# Fitting a nanobody to a helical face of a Rhizobium regulator

How do you cover a greasy patch on a protein while satisfying the polar and charged groups around it? Burying hydrocarbon is rewarding, but a polar group that loses its water needs a new partner. That is our problem on this largely helical site, which belongs to a transcriptional regulator LmrA/YxaF-like C-terminal domain-containing protein from Rhizobium. Every structure and binding effect here is inferred by computation, not observed.

Our target: MTLRETVLEGGSDDRPWLEIYADKIRDIAQNLAHRKRCVGLHLAYGADDETPAAKEAVRIFFLSLRDHLTAILARGLPSEIAEELATDALVRIEGATLMTAVFDESDAMERAIQAAILDATTASR

Our starting binder, a nanobody of 113 residues: QVQLQESGGGLVQAGGSLRLSCAASGNPIDLLLLGWYRQAPGKEREFVAAINTGGQTAYADSVKGRFTISRDNAKNTVYLQMNSLKPEDTAVYYCASGFGDYWGQGTQVTVSS

The predicted pose of the binder on its target:
Amino acid sequence: MTLRETVLEGGSDDRPWLEIYADKIRDIAQNLAHRKRCVGLHLAYGADDETPAAKEAVRIFFLSLRDHLTAILARGLPSEIAEELATDALVRIEGATLMTAVFDESDAMERAIQAAILDATTASR
Amino acid sequence: QVQLQESGGGLVQAGGSLRLSCAASGNPIDLLLLGWYRQAPGKEREFVAAINTGGQTAYADSVKGRFTISRDNAKNTVYLQMNSLKPEDTAVYYCASGFGDYWGQGTQVTVSS
């Protein structure tokens, strides 16, 4: 309840939860694409030789991001499904961030955004 | 666009305590992870501590057990309680969002013997 209430601070937003989700997915994608690098992926994979503190910081960042998305999805979906979809959305967005960084193109990101939204729409039927 | 404003730095004797504050504002995505970095003269900036919106924390080994990070989500303010301070904690402390993507101006902490 507390985490759900915290993430629902945007919950005074009375729009359908799917619209809120779509907007949030685009916000995340824009934030990551603007940087044009996979800072989170570098820290997560580079942690073999990096400090444990940096790895832990990456972990809690993505945990907060996933929990944020899960709370939105859980307004219309079972929490188990909501968490799976939130995870899948982050997989799509981080993969597209990598492609954007490597190729300096945004086509993969737009497809990732649309696929994440479609997954949520499909699950809601 | 993130705005970060630190306060609470100063001069303190070894073994003493200080509490730093950082008022943060900006896009909620940029405020999911807030934290502190520090830079001593002649050294690179180093990670100190971070906290997410759920209250989960990460600490550098050098400060574990002595420093406590906390946040007030309603005020978007992050705090660093620094206890058992040592001369090697002397640095400019920077409030940061994300992984150091945005920084405040910094606040000086000086620990004297």

Numbering runs sequentially along each chain and follows no antibody scheme. Edits are always in the binder, and each mutant is compared with the parent sequence, meaning the best design so far.

## 1. Ile29→Leu/Tyr102→Asp

Binder Ile29, in CDR1, rests against target Asp27, Ile28 and Asn31, while Tyr102, in CDR3, grazes target Arg35. The prediction for Ile29→Leu/Tyr102→Asp: a better binder. Leucine keeps the same neighbours, and aspartate forms a salt bridge with Arg35. The charge pair is the tempting explanation, although this mutant alone cannot separate the edits. We carry both forward.

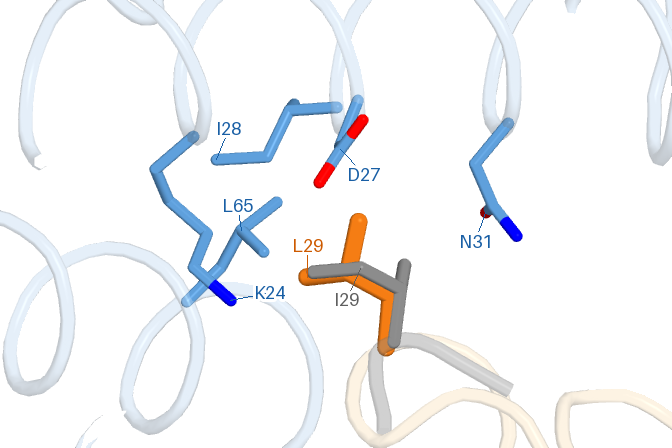
Ile29→Leu, with the old side chain gray, the new one orange, and target residues, including Asp27, Ile28 and Asn31, blue. Here and below, any dashes link polar atoms that lie close in one sampled model; a bond that most other predictions lack is treated as absent in the text.

## 2. Leu29→Ile

Now we reverse just the edit beside target Asp27, Ile28 and Asn31. Leu29→Ile leaves predicted binding about as it is, with the same contacts. Either isomer seems to fit, which points to Asp102 as the source of the earlier gain. The parent sequence keeps leucine.

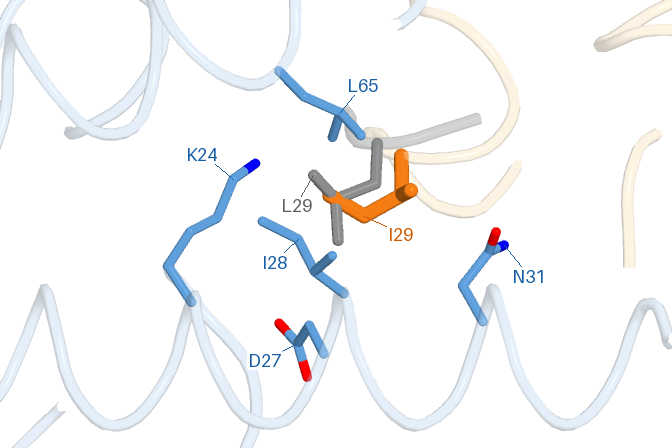
Leu29→Ile beside target Asp27, Ile28 and Asn31.

## 3. Leu33→Pro

Leu33, in CDR1, lies across target Ala57, Ile60 and Phe61. Set against the parent sequence, the proline mutant is expected to bind far more weakly. No reliable pose emerges, so we have no contacts to read. Proline may both remove hydrophobic coverage and distort the backbone. Leucine stays.

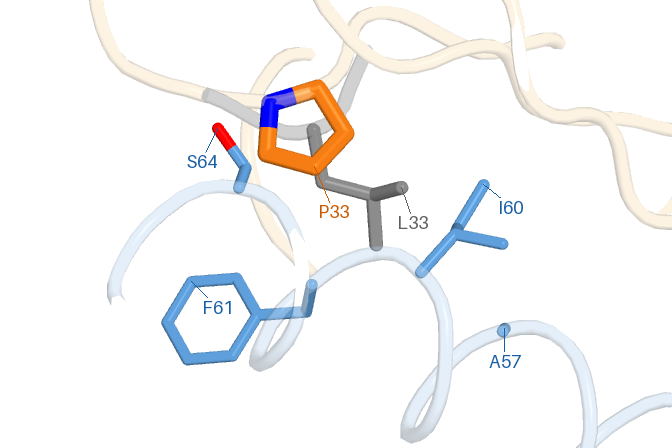
Leu33→Pro with target Ala57, Ile60 and Phe61.

## 4. Leu29→Phe/Leu32→Ala

Within CDR1, Leu29 meets target Asp27, Ile28 and Asn31, and Leu32 covers target Phe61 and Leu65. We enlarge one and shrink the other, and the computed call is strongly unfavorable. Phe29 reaches toward Phe61 and Leu65, Ala32 holds no lasting contact, and the binder shifts, losing the hydrogen bond from its Asp30 to Asn31. Apparently bulk cannot simply be traded between these positions. We keep neither edit.

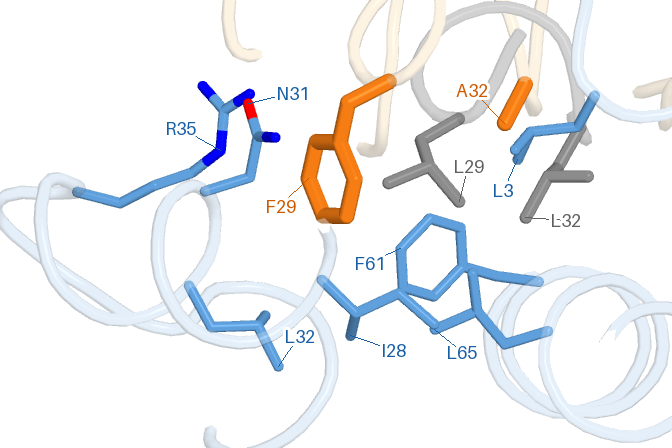
Leu29→Phe/Leu32→Ala near target Asn31, Phe61 and Leu65.

## 5. Asp30→Ser/Gln56→Asn

Asp30, in CDR1, hydrogen-bonds to target Asn31 and pairs with target Arg35; Gln56, in CDR2, leans on target Ile60. For these edits, the forecast is a worse binder. Asn56 still reaches Ile60, but Ser30 loses both polar interactions, the likelier cost. Binder Asp101 picks up a salt bridge to Arg35, apparently without making up the difference. The parent sequence stands.

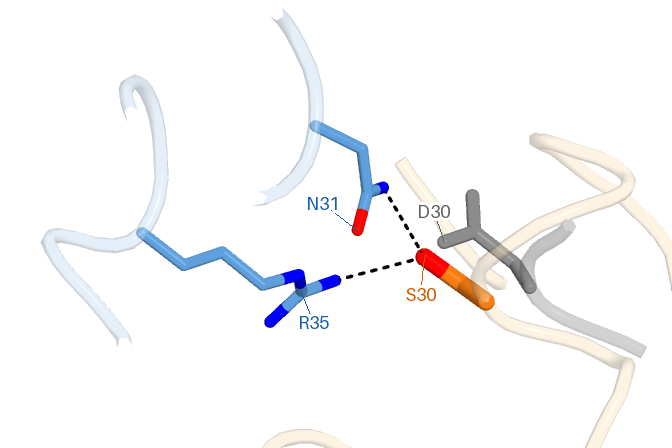
Asp30→Ser with target Asn31 and Arg35.

## 6. Leu29→Met/Asp101→Gln

Binder Leu29 sits on target Asp27, Ile28 and Asn31, and Asp101, in CDR3, lies against target Arg35. Leu29→Met/Asp101→Gln weakens modelled binding. Methionine retains only Ile28, and glutamine scarcely reaches Arg35. Looser packing, the loss of a negative charge near arginine, or both could be responsible. We discard the pair.

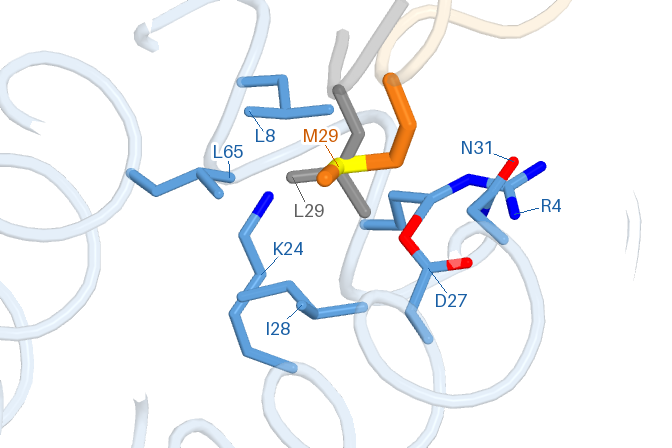
Leu29→Met among target Asp27, Ile28 and Asn31.

## 7. Tyr59→Phe

Tyr59, in CDR2, only brushes target Ala53, and this edit removes its hydroxyl. So, mutant versus parent sequence: they are predicted to bind about equally. Phenylalanine makes the same glancing contact, suggesting that the hydroxyl does little for the interface. We stay with tyrosine.

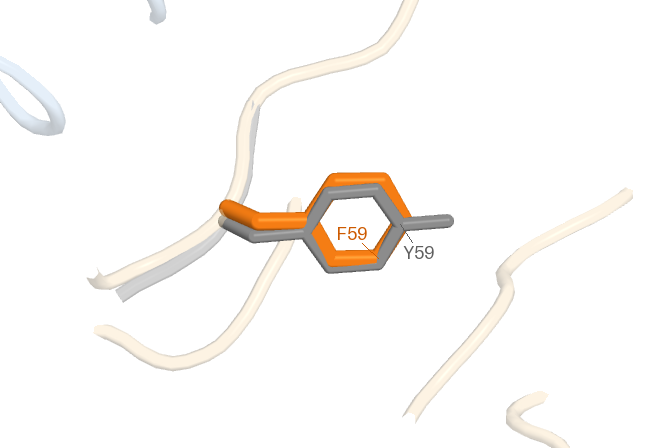
Tyr59→Phe, with no target residue near enough to draw.

## 8. Phe99→Tyr/Asp102→Gln

In CDR3, Phe99 presses on target Val58 and Phe61, and Asp102 pairs with target Arg35. The computed verdict on editing both is unfavorable. Tyr99 adds target Val39 and Gly40, but Gln102 loses the salt bridge, and CDR2 gives up packing on target Ile60 and Ala57. The lost charge is a plausible cause, though tyrosine may contribute. Neither edit is kept.

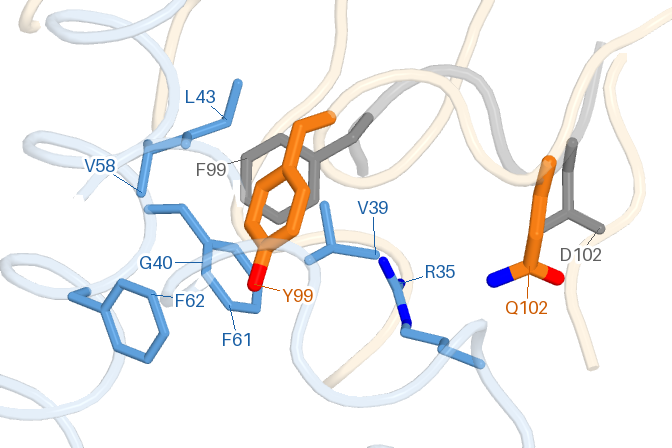
Phe99→Tyr/Asp102→Gln with target Arg35, Val39, Val58 and Phe61.

## 9. Leu32→Tyr

Back in CDR1, Leu32 covers target Phe61 and Leu65. Leu32→Tyr: by prediction, a better binder. The ring keeps both partners and adds target Ser64 and His68, while the residue hydrogen-bonds to target Lys24. Binder Thr53 also gains a backbone hydrogen bond to Ser64. Tyrosine seems to suit this boundary, offering a ring to the greasy patch and a hydroxyl to its rim. It joins the parent sequence.

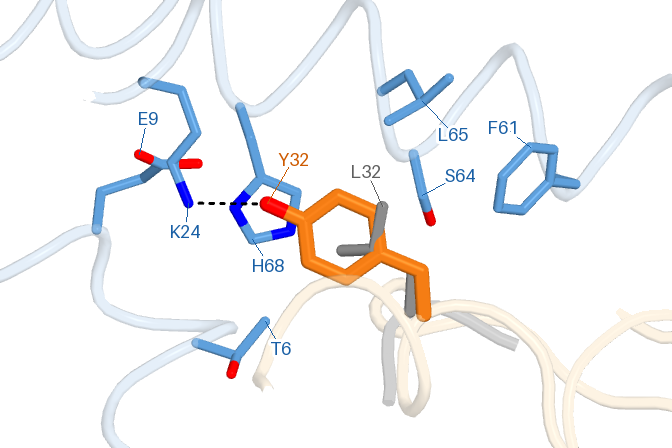
Leu32→Tyr with target Lys24, Phe61, Ser64, Leu65 and His68.

## 10. Tyr32→Val/Leu33→Gln

Binder Tyr32 now spans target Phe61 to His68, and Leu33 covers target Ala57, Ile60 and Phe61. Tyr32→Val/Leu33→Gln lowers the expected affinity. Valine keeps only Phe61; glutamine hydrogen-bonds to the backbone of Ala57 and Phe61. The pose moves, and CDR2 loses hydrogen bonds to target Ser64. The new bonds probably cannot repay these losses and the cost of burying an amide. We drop both edits.

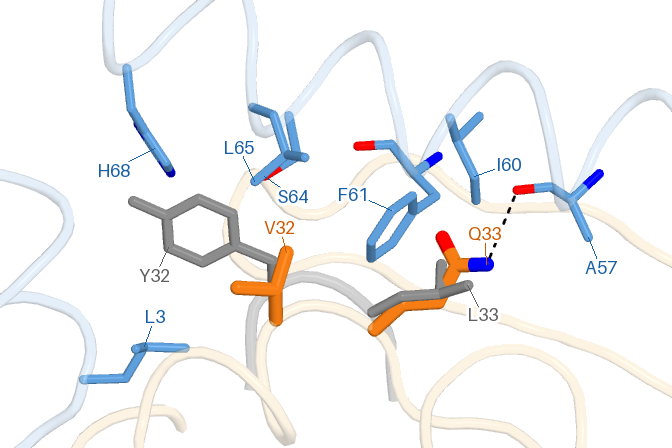
Tyr32→Val/Leu33→Gln against target Ala57, Ile60, Phe61 and Ser64.

## 11. Leu34→Phe/Phe99→Leu

Leu34, in CDR1, has no persistent target contact, whereas binder Phe99 touches target Val58 and Phe61. Compared with the parent sequence, this mutant is modelled to bind far more weakly. Leu99 keeps both partners and adds target Val39, Phe34 remains out of contact, and the binder changes position. The contacts alone don't explain the loss; extra bulk at 34 might disturb the nanobody's own packing. The pair is set aside.

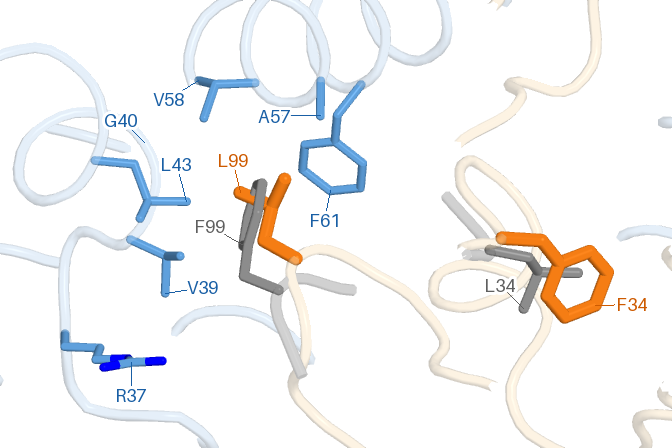
Leu34→Phe/Phe99→Leu with target Val39, Val58 and Phe61.

## 12. Leu31→Phe

Leu31 is another CDR1 residue without a stable partner on the target. We evaluate phenylalanine there, and the prediction is unfavorable. The ring finds no partner either, yet binder Asp30 loses its salt bridge to target Arg35, and binder Asn52 its hydrogen bond to target Ser64. The effect looks indirect, perhaps through loop shape. Leucine remains.

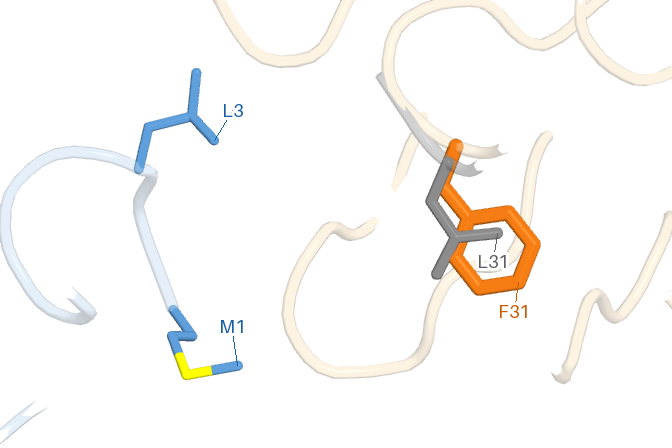
Leu31→Phe with target Met1 and Leu3.

## 13. Tyr32→Phe/Leu33→Ala

Here we take the hydroxyl from binder Tyr32, which bonds to target Lys24, and shorten Leu33 over target Ala57, Ile60 and Phe61. The computed result: a much worse binder. Phe32 preserves the ring's packing but loses the hydrogen bond, Ala33 reaches only Phe61, and the pose changes. Both losses may matter, and we cannot apportion them. Neither edit goes forward.

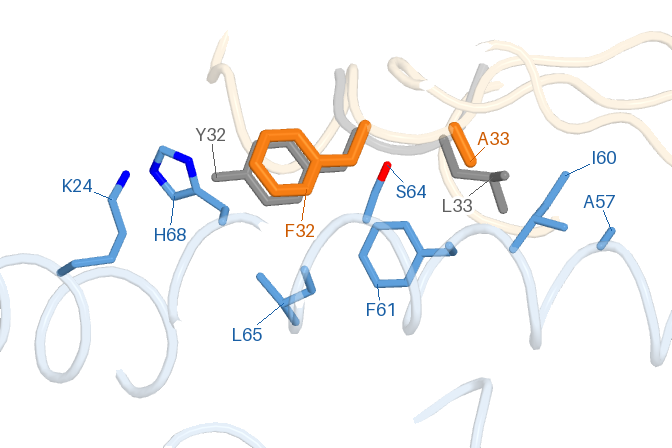
Tyr32→Phe/Leu33→Ala near target Lys24, Ala57, Ile60 and Phe61.

## 14. Leu29→Ile/Phe99→Leu

Binder Leu29 contacts target Asp27, Ile28 and Asn31, and Phe99 contacts target Val58 and Phe61. Leu29→Ile/Phe99→Leu strengthens predicted binding, and both edits enter the parent sequence. Their partners are unchanged, so contacts offer no explanation. Since Leu29→Ile was neutral earlier, Leu99 is the likelier contributor, perhaps through an easier fit. That also casts suspicion on Phe34 in mutant 11.

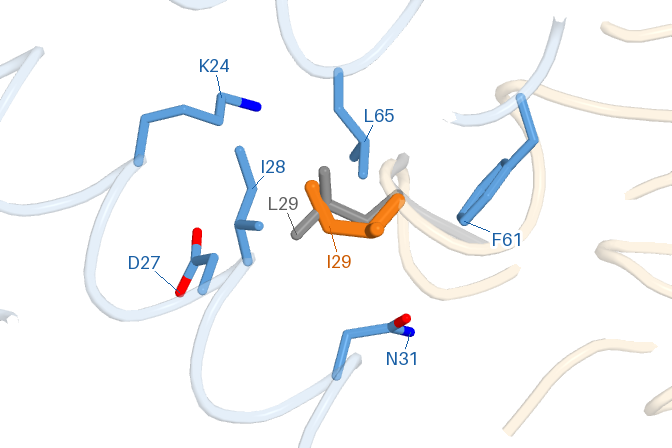
Leu29→Ile alongside target Asp27, Ile28 and Asn31.

## 15. Asn27→Gln/Thr57→Glu

Asn27, in CDR1, skims target Asn31, and Thr57, in CDR2, skims target Glu56 and Ile60. How does the mutant compare with the parent sequence? It is expected to bind more weakly. Gln27 has no steady partner, and Glu57 stays marginal. Repulsion from Glu56 is possible, but such faint contacts settle little. We keep neither edit.

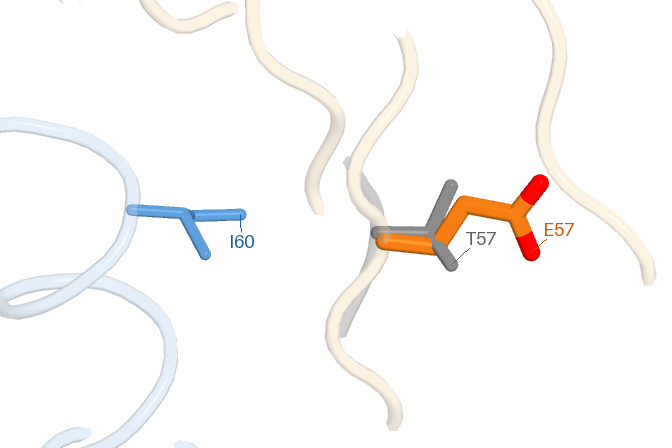
Thr57→Glu beside target Ile60.

## 16. Ala50→Met/Asp101→Asn

Ala50, in CDR2, hardly reaches target Ala57 and Ile60. Binder Asp101 lies against target Arg35 and, in this parent sequence, forms a salt bridge with target Arg37. The modelled effect of these edits is unfavorable. Methionine gains no real packing, asparagine loses the salt bridge, and CDR2 loses hydrogen bonds to target Ser64. Lost charge and crowding are both plausible reasons. The parent sequence is unchanged.

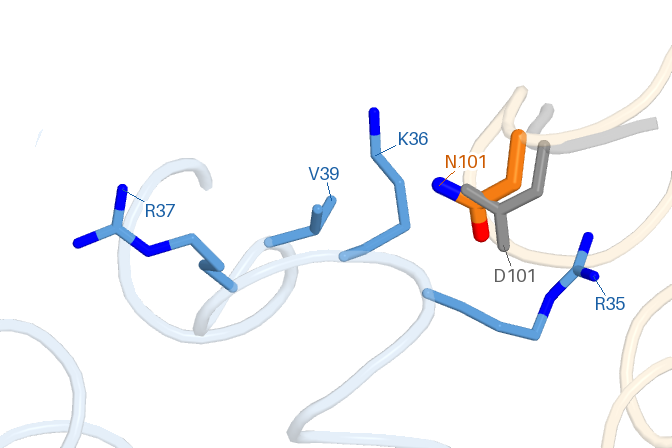
Asp101→Asn with target Arg35 and Arg37.

## 17. Leu99→Trp/Asp101→Tyr

In CDR3, Leu99 sits on target Val58 and Phe61, and Asp101 engages target Arg35 and Arg37. With aromatics at both positions, the prediction is a far worse binder. Trp99 adds target Arg37 and Val39, and Tyr101 hydrogen-bonds to target His42. However, the Arg37 salt bridge disappears, along with CDR2 hydrogen bonds to target Ser64. The added surface seems a poor exchange, and we leave both edits behind.

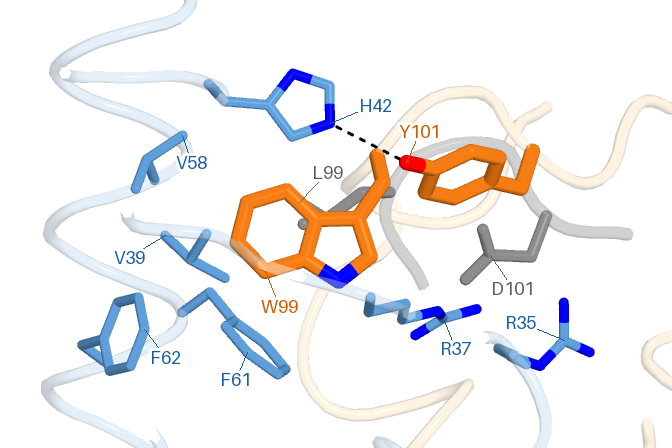
Leu99→Trp/Asp101→Tyr among target Arg37, Val39, His42 and Phe61.

## 18. Tyr32→Leu

Binder Tyr32 now hydrogen-bonds to target Lys24 and His68 while covering Phe61, Ser64, Leu65 and His68. Tyr32→Leu weakens computed binding. Leucine retains only Ser64 and Leu65, and binder Thr53 loses its backbone bond to Ser64 and its bond to His68. This supports the idea that tyrosine both grips the target and steadies CDR2. Tyrosine stays.

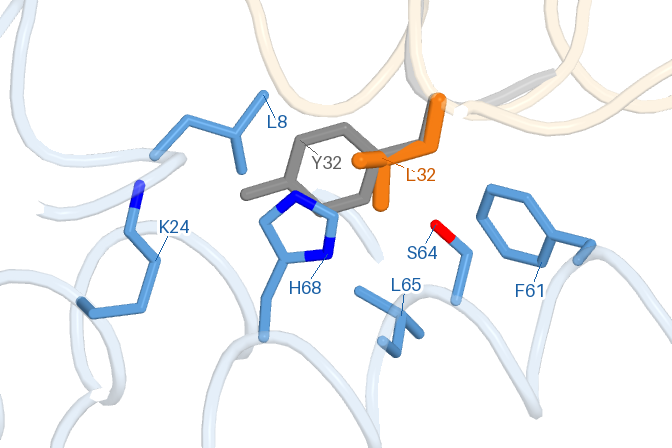
Tyr32→Leu with target Lys24, Ser64, Leu65 and His68.

## 19. Ile29→Tyr/Ala50→Ile

Binder Ile29 nestles against target Asp27, Ile28 and Asn31, and Ala50 grazes target Ala57 and Ile60. Next to the parent sequence, this bulkier mutant is predicted to bind much more weakly. Ile50 makes fuller contact and Tyr29 reaches target Leu65, but binder Tyr32 loses its packing on target Phe61 and Ser64, and binder Asp30 its hydrogen bond to Asn31. The larger side chains may displace useful neighbours. We keep neither.

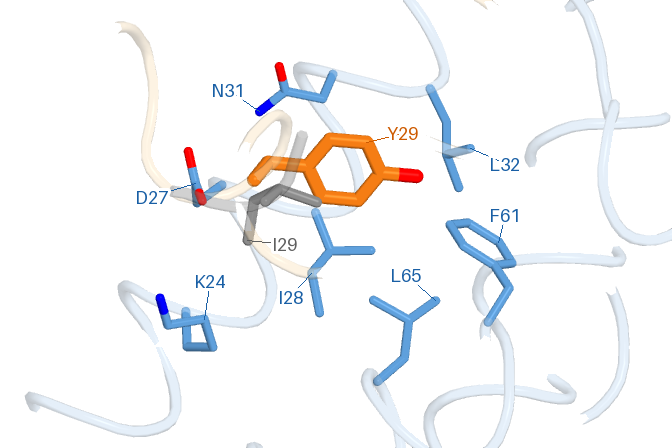
Ile29→Tyr near target Ile28, Asn31 and Leu65.

## What this target wants

The best design overall is mutant 14: QVQLQESGGGLVQAGGSLRLSCAASGNPIDLYLLGWYRQAPGKEREFVAAINTGGQTAYADSVKGRFTISRDNAKNTVYLQMNSLKPEDTAVYYCASGLGDDWGQGTQVTVSS

It differs from the start by Leu32→Tyr/Phe99→Leu/Tyr102→Asp, with position 29 back at isoleucine. It is predicted to bind far better than the starting nanobody, and its modelled interface is confident.

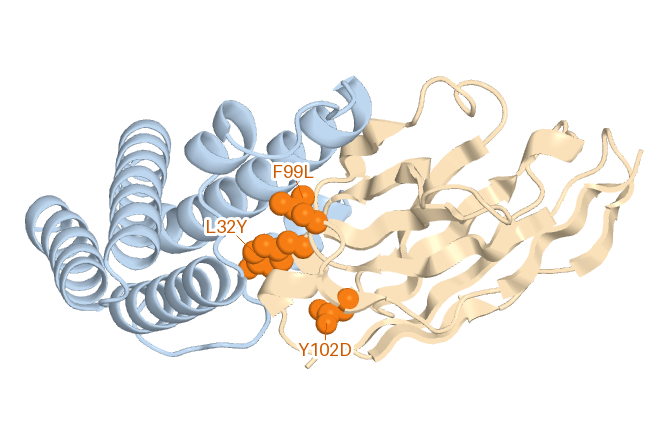
The final complex, with the target pale blue, the binder pale orange, and side chains that differ from the start as orange spheres.

At the hydrophobic centre, around target Phe61, the predictions favor leucine at binder positions 33 and 99, with isoleucine or leucine at 29 against target Ile28. Where that patch meets target Lys24 and His68, they favor tyrosine at 32, which both packs and hydrogen-bonds. Binder Asn52 and Thr53 add hydrogen bonds to target Ser64, and framework Phe47 covers target Ala53 and Ala57, though no mutant tests those three.

At the charged rim, the predictions favor aspartates: binder positions 30 and 102 for target Arg35, and 101 for target Arg37. The evidence is cleanest for 102.

As for what to avoid, the predictions go against proline at 33 and phenylalanine at 31, even though the latter makes no steady target contact. Less certainly, since these come from paired edits, they disfavor a small or polar residue at 33, neutralizing the aspartates, and extra bulk at 29, 34, 50 or 99. They favor a compact hydrophobic centre that leaves the surrounding hydrogen bonds and salt bridges in place.